Shaping a minibinder against an endopeptidase

Let's begin with a phenylalanine. It sits on a helix of our target, an endopeptidase, and side chains from two helices of an 81-residue minibinder gather around its ring. All the structures and binding effects here are inferred by computation, and none is measured.

Here is the target: MTREQLQQRHAEDVKQVMSTEIGRRFIWGLLTQAGVFQTTFRTDTNTTMFLEGNRNAGLALFNDVFGSCPDLYLKMAAEAEKDREANHGNTTPESDPE

And here is the starting binder: GLIKAVERLAKSLKKPKERSIARKLRRIAKRLRKLLPNITKEQAEEFKLAFKSAVLEAHALRDMGLVKRITEAFDLFKKTV

The two are predicted to dock like this:
């Protein structure tokens, strides 16, 4: 299998996973766990380098999803927002920063 | 079009915490004005990285509306380029 064929299969696999609600929920969990959506550079240098290494793994997944299917990425993000609101039940409402 | 959509998005970001994102979007729009319609594959990858950086900052602000708007602009970029 050529490099191009492997890249194409990978992109199609990403799209297939993103095509289901369960897949989108799973991918969102992985991205969140890897720290892709957080700032990691507020601690000492050693901690920052470790957290950046973990984030780099998640950034590769983010690049695949956002780059390959941004429309499904939006759907995933919207579903995650709705799940967060449902799970909180208005216990932590969004307000302006101090 | 695409350039106007990115410019309008950048202009709408007036809060101090949004300044970095607004600057990135203005830079994207400025480069698009210089380069469209003749964007190379390498330049297209640079734009993708810039959009990714902007959307990740929007996530860090927990502003899902902004995440949506930046991602829609990127989707439009992909369809245009």
């Amino acid at each position: 299998m050529t490099r191009e064929q492997l890249q194409q299969r990978h992109a199609e696999d990403v799209k297939q996973v993103m095509s289901t609600e369960i897949g989108r929920r799973f991918i969102w969990g992985l991205l969140t766990q890897a720290g892709v959506f957080q700032t990691t550079f507020r601690t000492d240098t050693n901690t920052t380098m470790f957290l950046e290494g973990n984030r780099n793994a998640g950034l590769a997944l983010f690049n695949d999803v956002f780059g390959s299917c941004p429309d499904l990425y939006l759907k995933m993000a919207a579903e995650a927002e709705k799940d967060r609101e449902a799970n909180h039940g208005n216990t932590t409402p969004e307000s302006d920063p101090e | 079009g695409l350039i106007k959509a990115v410019e309008r998005l950048a202009k709408s970001l007036k809060k101090p915490k949004e300044r970095s994102i607004a600057r990135k979007l203005r830079r994207i729009a400025k480069r698009l004005r210089k380069l469209l319609p003749n964007i190379t594959k390498e330049q297209a990858e640079e734009f993708k990285l810039a959009f990714k950086s902007a959307v990740l900052e929007a996530h860090a602000l927990r502003d899902m509306g902004l995440v949506k708007r930046i991602t829609e602009a990127f989707d439009l970029f992909k369809k245009t380029v």

That phenylalanine is the target's F66. The binder's third helix lies across it and the target's F62, extending toward W28, F37 and Y73. The fourth helix meets F66 too, along with the target's G67, P70 and L74.

1. We first swap K to A at position 48, in the binder's third helix. The predicted interaction with the target benefits. Neither lysine nor alanine keeps up a contact with the target, so the contacts don't tell us why. We carry A48 forward.

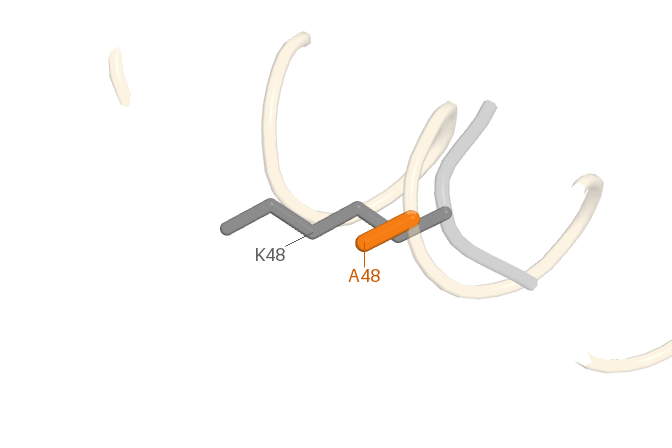
K to A at position 48, old side chain in gray and new in orange, with target residues, blue in other close-ups, too distant to draw. Throughout, dashed lines are the polar contacts of just the one model drawn; the text goes by what most predictions agree on, which may be fewer bonds.

2. Next is F to I at position 74, which probably leaves the binder holding far less tightly than the best design so far, as modelled. The phenylalanine, on the fourth helix, rests against the target's F66, G67 and P70. With isoleucine, no reliable complex emerges, suggesting that a smaller, branched side chain cannot replace the broad ring. F74 stays.

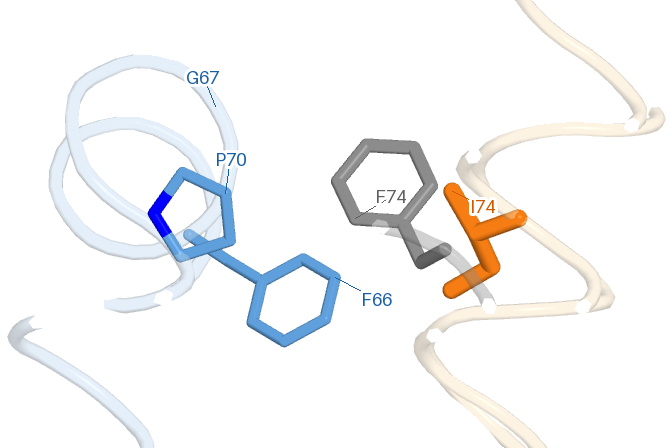
F to I at position 74, with the target's F66, G67 and P70.

3. Now N to R at position 38 and K to G at position 52: predicted binding is far up on the best design so far. Position 38, in a loop, makes no lasting target contact either way. On the third helix, K52 lies against the target's F62, N63 and F66, whereas glycine only grazes the two rings. Meanwhile the binder's L49 meets the target's N63, and its F51 regains contact with F66. Removing the long lysine may let the helix settle closer, though we cannot credit either swap separately. Both go forward.

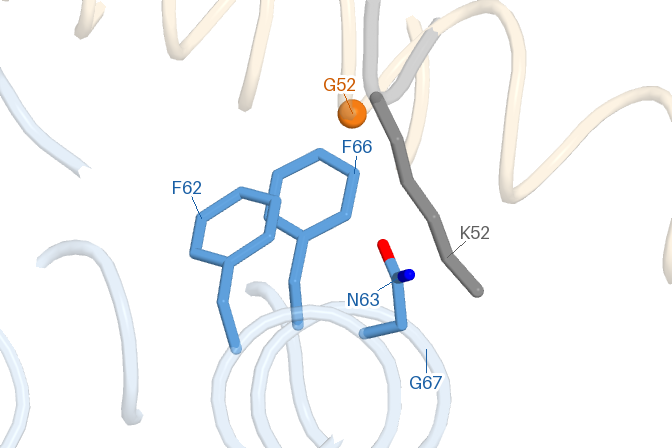
K to G at position 52, with the target's F62, N63, F66 and G67.

4. Once H to Y at position 59 and T to I at position 71 are in the sequence, computed affinity is far lower. The binder's H59 leans on the target's W28 and F37 and hydrogen-bonds to Y73, while its T71 nestles among the target's F66, P70 and L74. The variant cannot be placed with confidence, and either swap could be responsible. We keep neither.

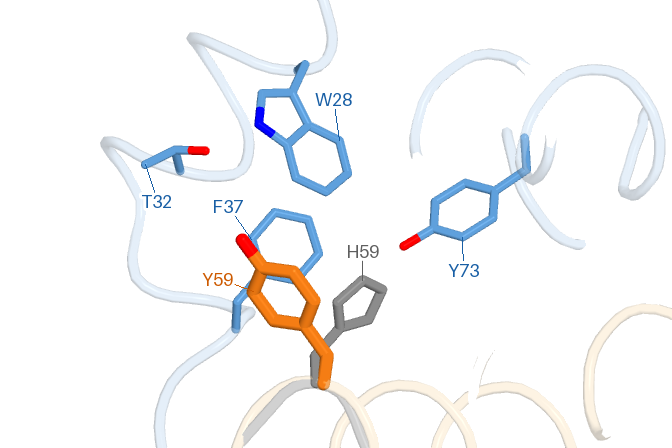
H to Y at position 59, overlaid on the earlier design's pose, with the target's W28, F37 and Y73.

5. Provided A to G at position 48 is present, the binder's hold is expected to stay about the same. Both residues just brush the target's F66, so the methyl group seems to add little. We stay with alanine.

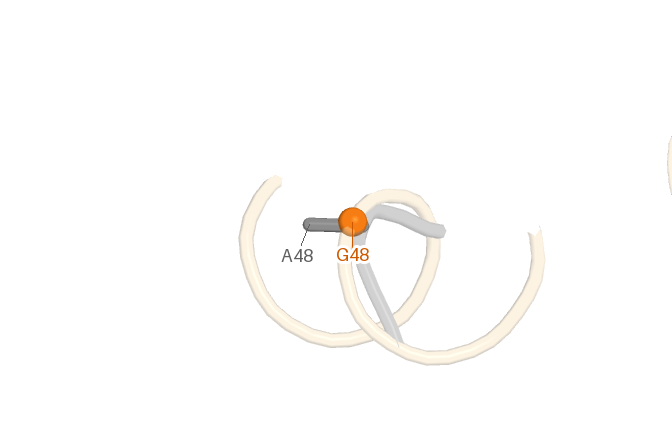
A to G at position 48, with no target residue near enough to draw.

6. From what the model says, H to W at position 59 with F to V at position 74 likely diminishes binding greatly. There is no dependable bound structure to inspect. One swap enlarges the side chain facing the target's W28 and Y73, and the other removes the ring over its F66 and P70. Either could spoil the fit, and both are dropped.

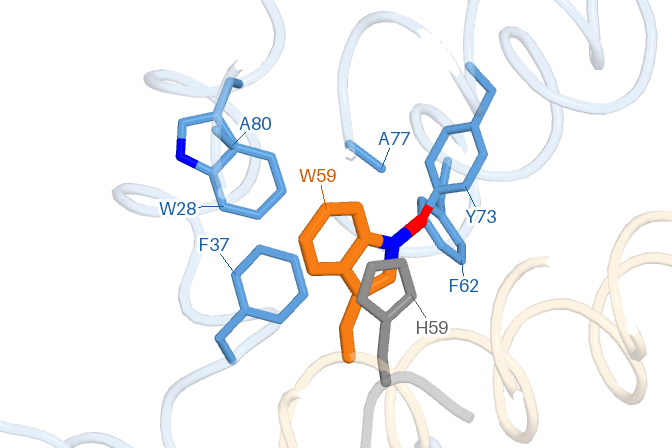
H to W at position 59, with the target's W28, F37, F62 and Y73.

7. Take G to V at position 52 with D to N at position 75. The predicted interaction suffers badly. Valine reaches the target's F62 and F66, and asparagine keeps the aspartate's contact with the target's P70 while adding a hydrogen bond to D71. Other contacts form with the target's Y73 and R84. Yet the binder's L49, F51 and K78 stop resting on N63, F66 and P70, respectively. Perhaps valine props the helix away, although the pair leaves that unproven. Notice that new contacts need not make a better design.

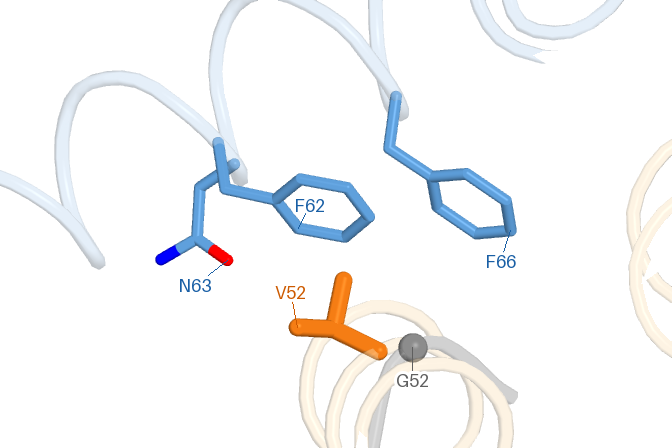
G to V at position 52, with the target's F62, N63 and F66.

8. Together, K to D at position 41 and G to Q at position 52 are predicted to leave the binder far less tightly bound. The first removes a faint touch on the target's Q7. Glutamine spreads over the target's F62, N63 and F66, much as lysine does, and the binder's E72 settles on the target's L74. But the binder's L49 and F51 again lose their partners, which suggests that bulk at 52 obstructs its neighbors. We keep K41 and G52.

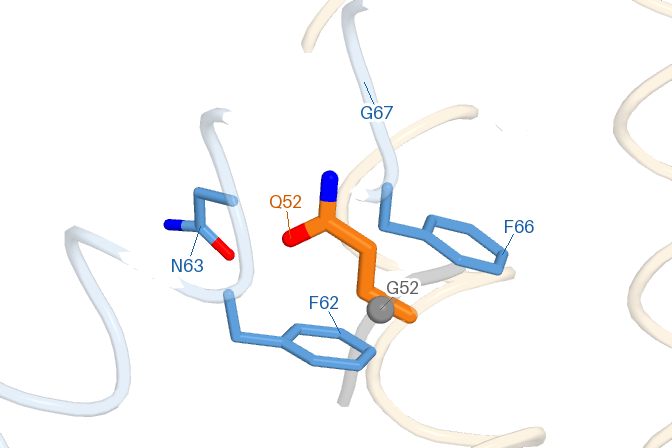
G to Q at position 52, with the target's F62, N63, F66 and G67.

9. H to I at position 59, by itself: computed binding is far down on the best design so far. The model finds no convincing placement. Isoleucine has neither the flat ring that histidine sets against the target's W28 and F37 nor a nitrogen to hydrogen-bond with Y73, and both may matter.

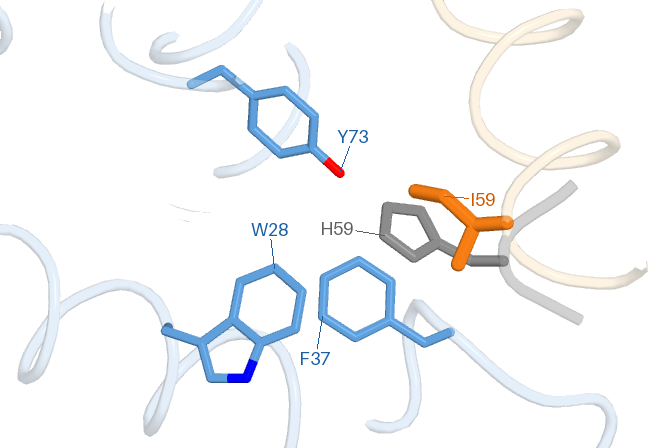
H to I at position 59, with the target's W28, F37 and Y73.

10. Once we swap K to V at position 68, predicted affinity is essentially unchanged. On the fourth helix, either residue lies against the target's L74. Presumably valine offers the leucine much the same greasy surface as the stem of lysine does. K68 remains.

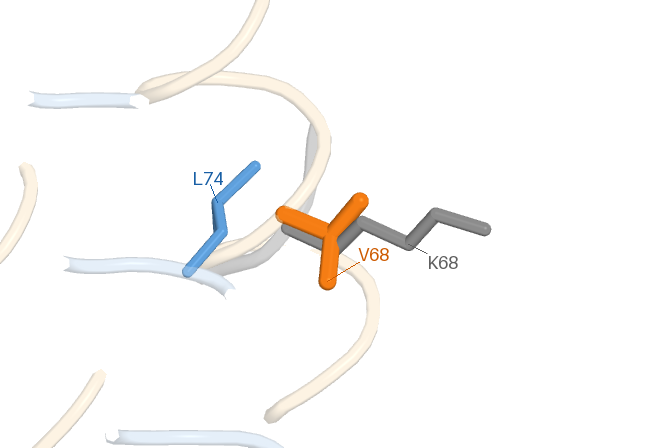
K to V at position 68, with the target's L74.

11. With A to I at position 60 present, the modelled grip holds about steady. Alanine, on the third helix, skims the target's loop residues F37 and T39, while isoleucine makes fuller contact with Q38 and T39. There seems to be room here but little reward for filling it, so we keep alanine.

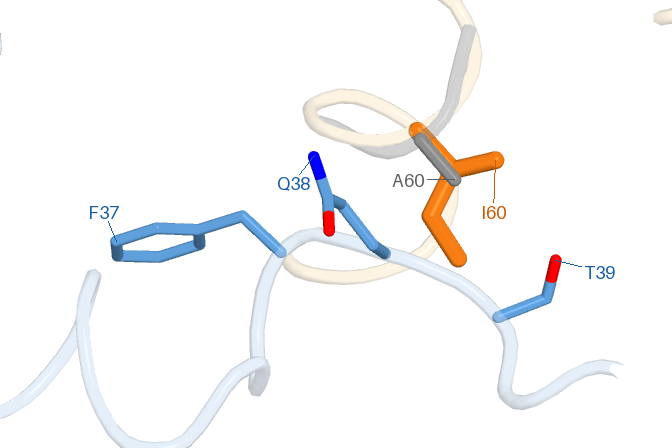
A to I at position 60, with the target's F37, Q38 and T39.

12. By the model's account, K to R at position 68 likely has little effect on binding. Arginine, also long and positively charged, preserves the contact with the target's L74. The position looks tolerant, and the best design so far stands.

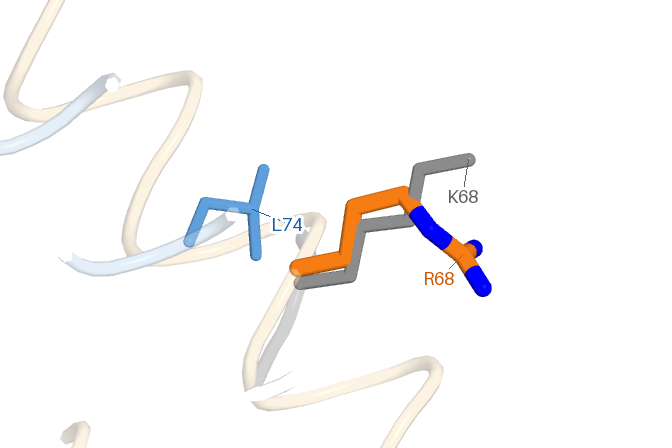
K to R at position 68, with the target's L74.

13. Consider F to L at position 51 with E to F at position 72. The computed interaction suffers heavily. Leucine loses the phenylalanine's contact with the target's F66, and position 72 hardly reaches the target's L74 before or after. Contacts appear at the target's Y73, A77 and R84, but the binder's D75 and K78 come off P70. Losing the ring at 51 is a plausible cause, though it is never tested alone. Neither swap stays.

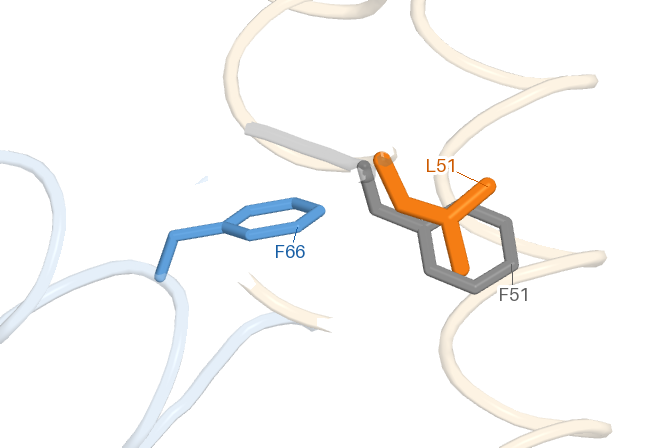
F to L at position 51, with the target's F66.

14. L to Y at position 49 plus L to F at position 56 probably leaves the modelled binder attached far more weakly. In the best design so far, L49 touches the target's N63, and L56 tucks among its V36, F37 and F62. The variant yields no trustworthy arrangement. An aromatic ring may be too bulky in one place or both, so the leucines remain.

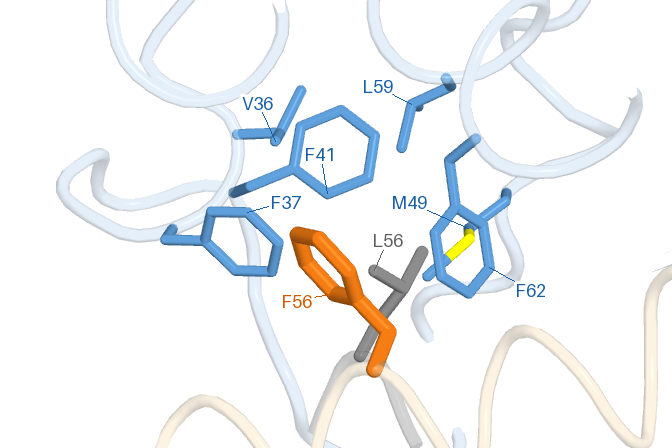
L to F at position 56, with the target's V36, F37 and F62 among the residues drawn.

15. H to W at position 59, this time alone: predicted binding is sharply down, and the binder's placement is uncertain. So tryptophan does harm even with the binder's F74 intact. Its double ring probably cannot reproduce histidine's fit against the target's W28 and F37, or the geometry of the bond to Y73.

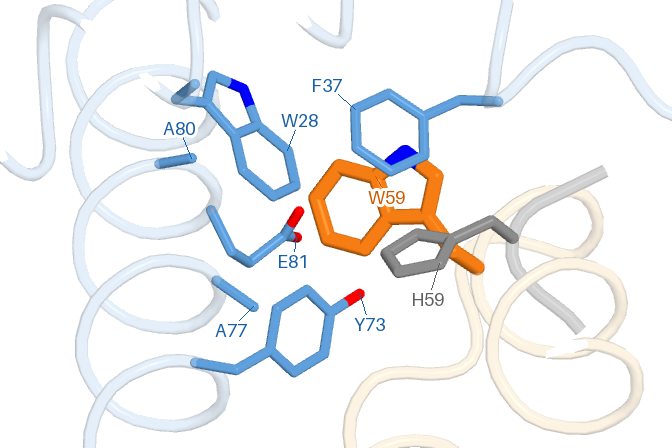
H to W at position 59, with the target's W28, F37, Y73 and A77.

16. Once V to G at position 55 and T to R at position 71 are in, expected affinity is far lower. No credible complex forms in the model. Glycine removes the side chain covering the target's F62 and F66, while arginine brings length and charge where threonine fits against its nonpolar F66, P70 and L74. A cavity, crowding or both could explain it, and we take neither swap.

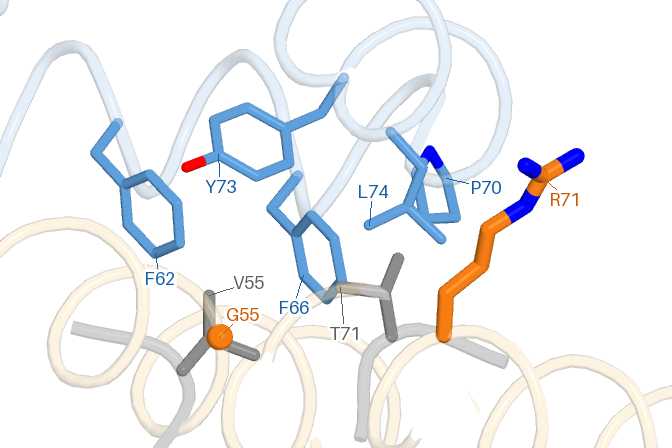
V to G at position 55 and T to R at position 71, with the target's F62, F66, P70 and L74.

17. Provided H to F at position 59 and A to K at position 60 are present, the hold is predicted to loosen greatly, with no well-defined complex. Phenylalanine offers a ring but cannot make histidine's hydrogen bond to the target's Y73. That fits the other swaps at 59, though putting lysine near the target's F37 and T39 may contribute. Both are set aside.

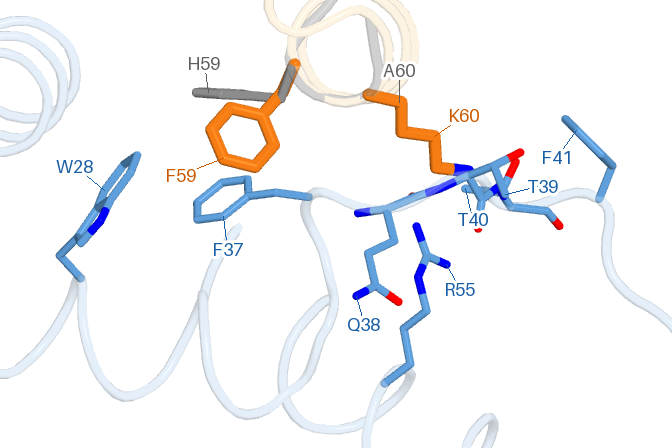
H to F at position 59 and A to K at position 60, overlaid on the earlier design's pose, with the target's W28, F37, Q38 and T39.

18. From what the model says, V to Y at position 55 likely weakens binding by a wide margin. Valine sits against the target's F62 and F66, and with tyrosine the binder has no clear seat. The space is probably too tight for a large ring, so valine stays.

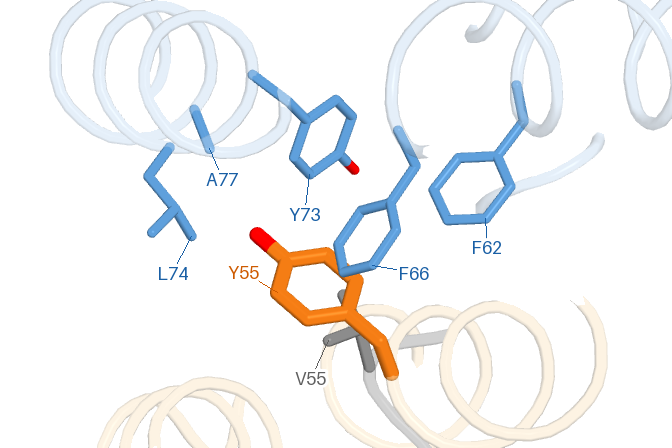
V to Y at position 55, with the target's F62, F66 and Y73.

19. With A to S at position 48, the predicted interaction is largely unaffected. Serine grazes the target's F66, as alanine does, and also G67. A salt bridge appears between the binder's K41 and the target's E4, without evident benefit. We keep alanine.

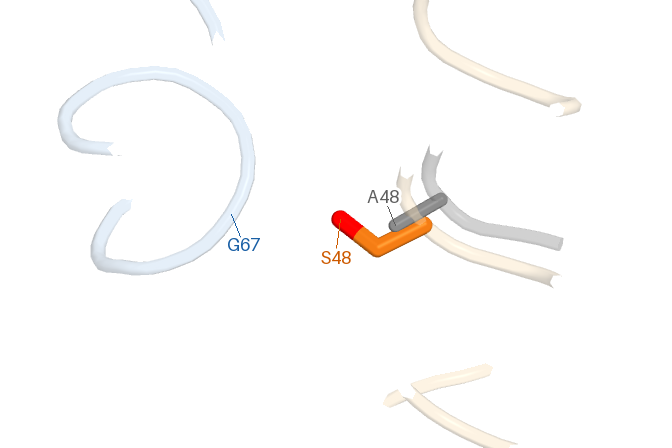
A to S at position 48, with the target's G67.

The best design overall is therefore variant 3, carrying R38, A48 and G52. Its interface is confidently modelled, and it is predicted to bind far better than the start.

Here is its sequence: GLIKAVERLAKSLKKPKERSIARKLRRIAKRLRKLLPRITKEQAEEFALAFGSAVLEAHALRDMGLVKRITEAFDLFKKTV

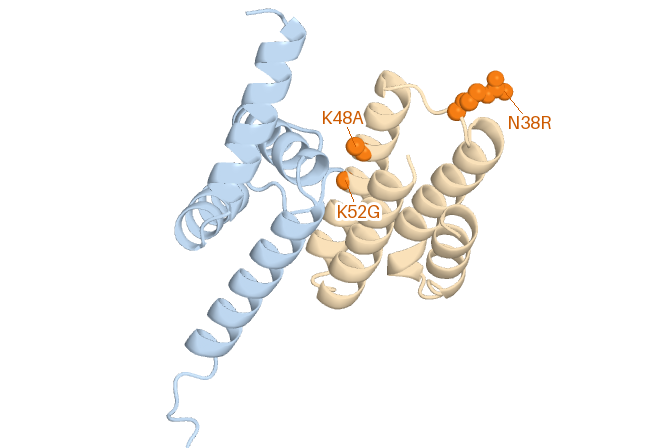
The whole final complex, with the target pale blue, the binder pale orange and the side chains that differ from the start as orange spheres.

So what does this target want? The predictions favor a closely fitted, mostly nonpolar face over its F62, F66 and P70. On the binder, the clearest preferences are an aromatic ring at 74, a compact valine at 55, and histidine at 59, which combines a small ring with a hydrogen bond to the target's Y73. The binder's L49, F51, L56 and T71 also carry the interface, though they change only in paired swaps. Its D75 and K78 rest on the target's P70, with K78 hydrogen-bonding to the backbone of G67.

The predictions also favor a small residue at binder position 48 and, on the evidence of paired swaps, glycine at 52. There is some freedom at 60 and 68. The binder's R62 sits near the target's like-charged R84, a possible repulsion that no variant tests. What the predictions advise against is replacing H59, trading the ring at 74 for a smaller branched side chain, and adding bulk at 52 or 55, where the third helix appears to need a close approach to the target's phenylalanines.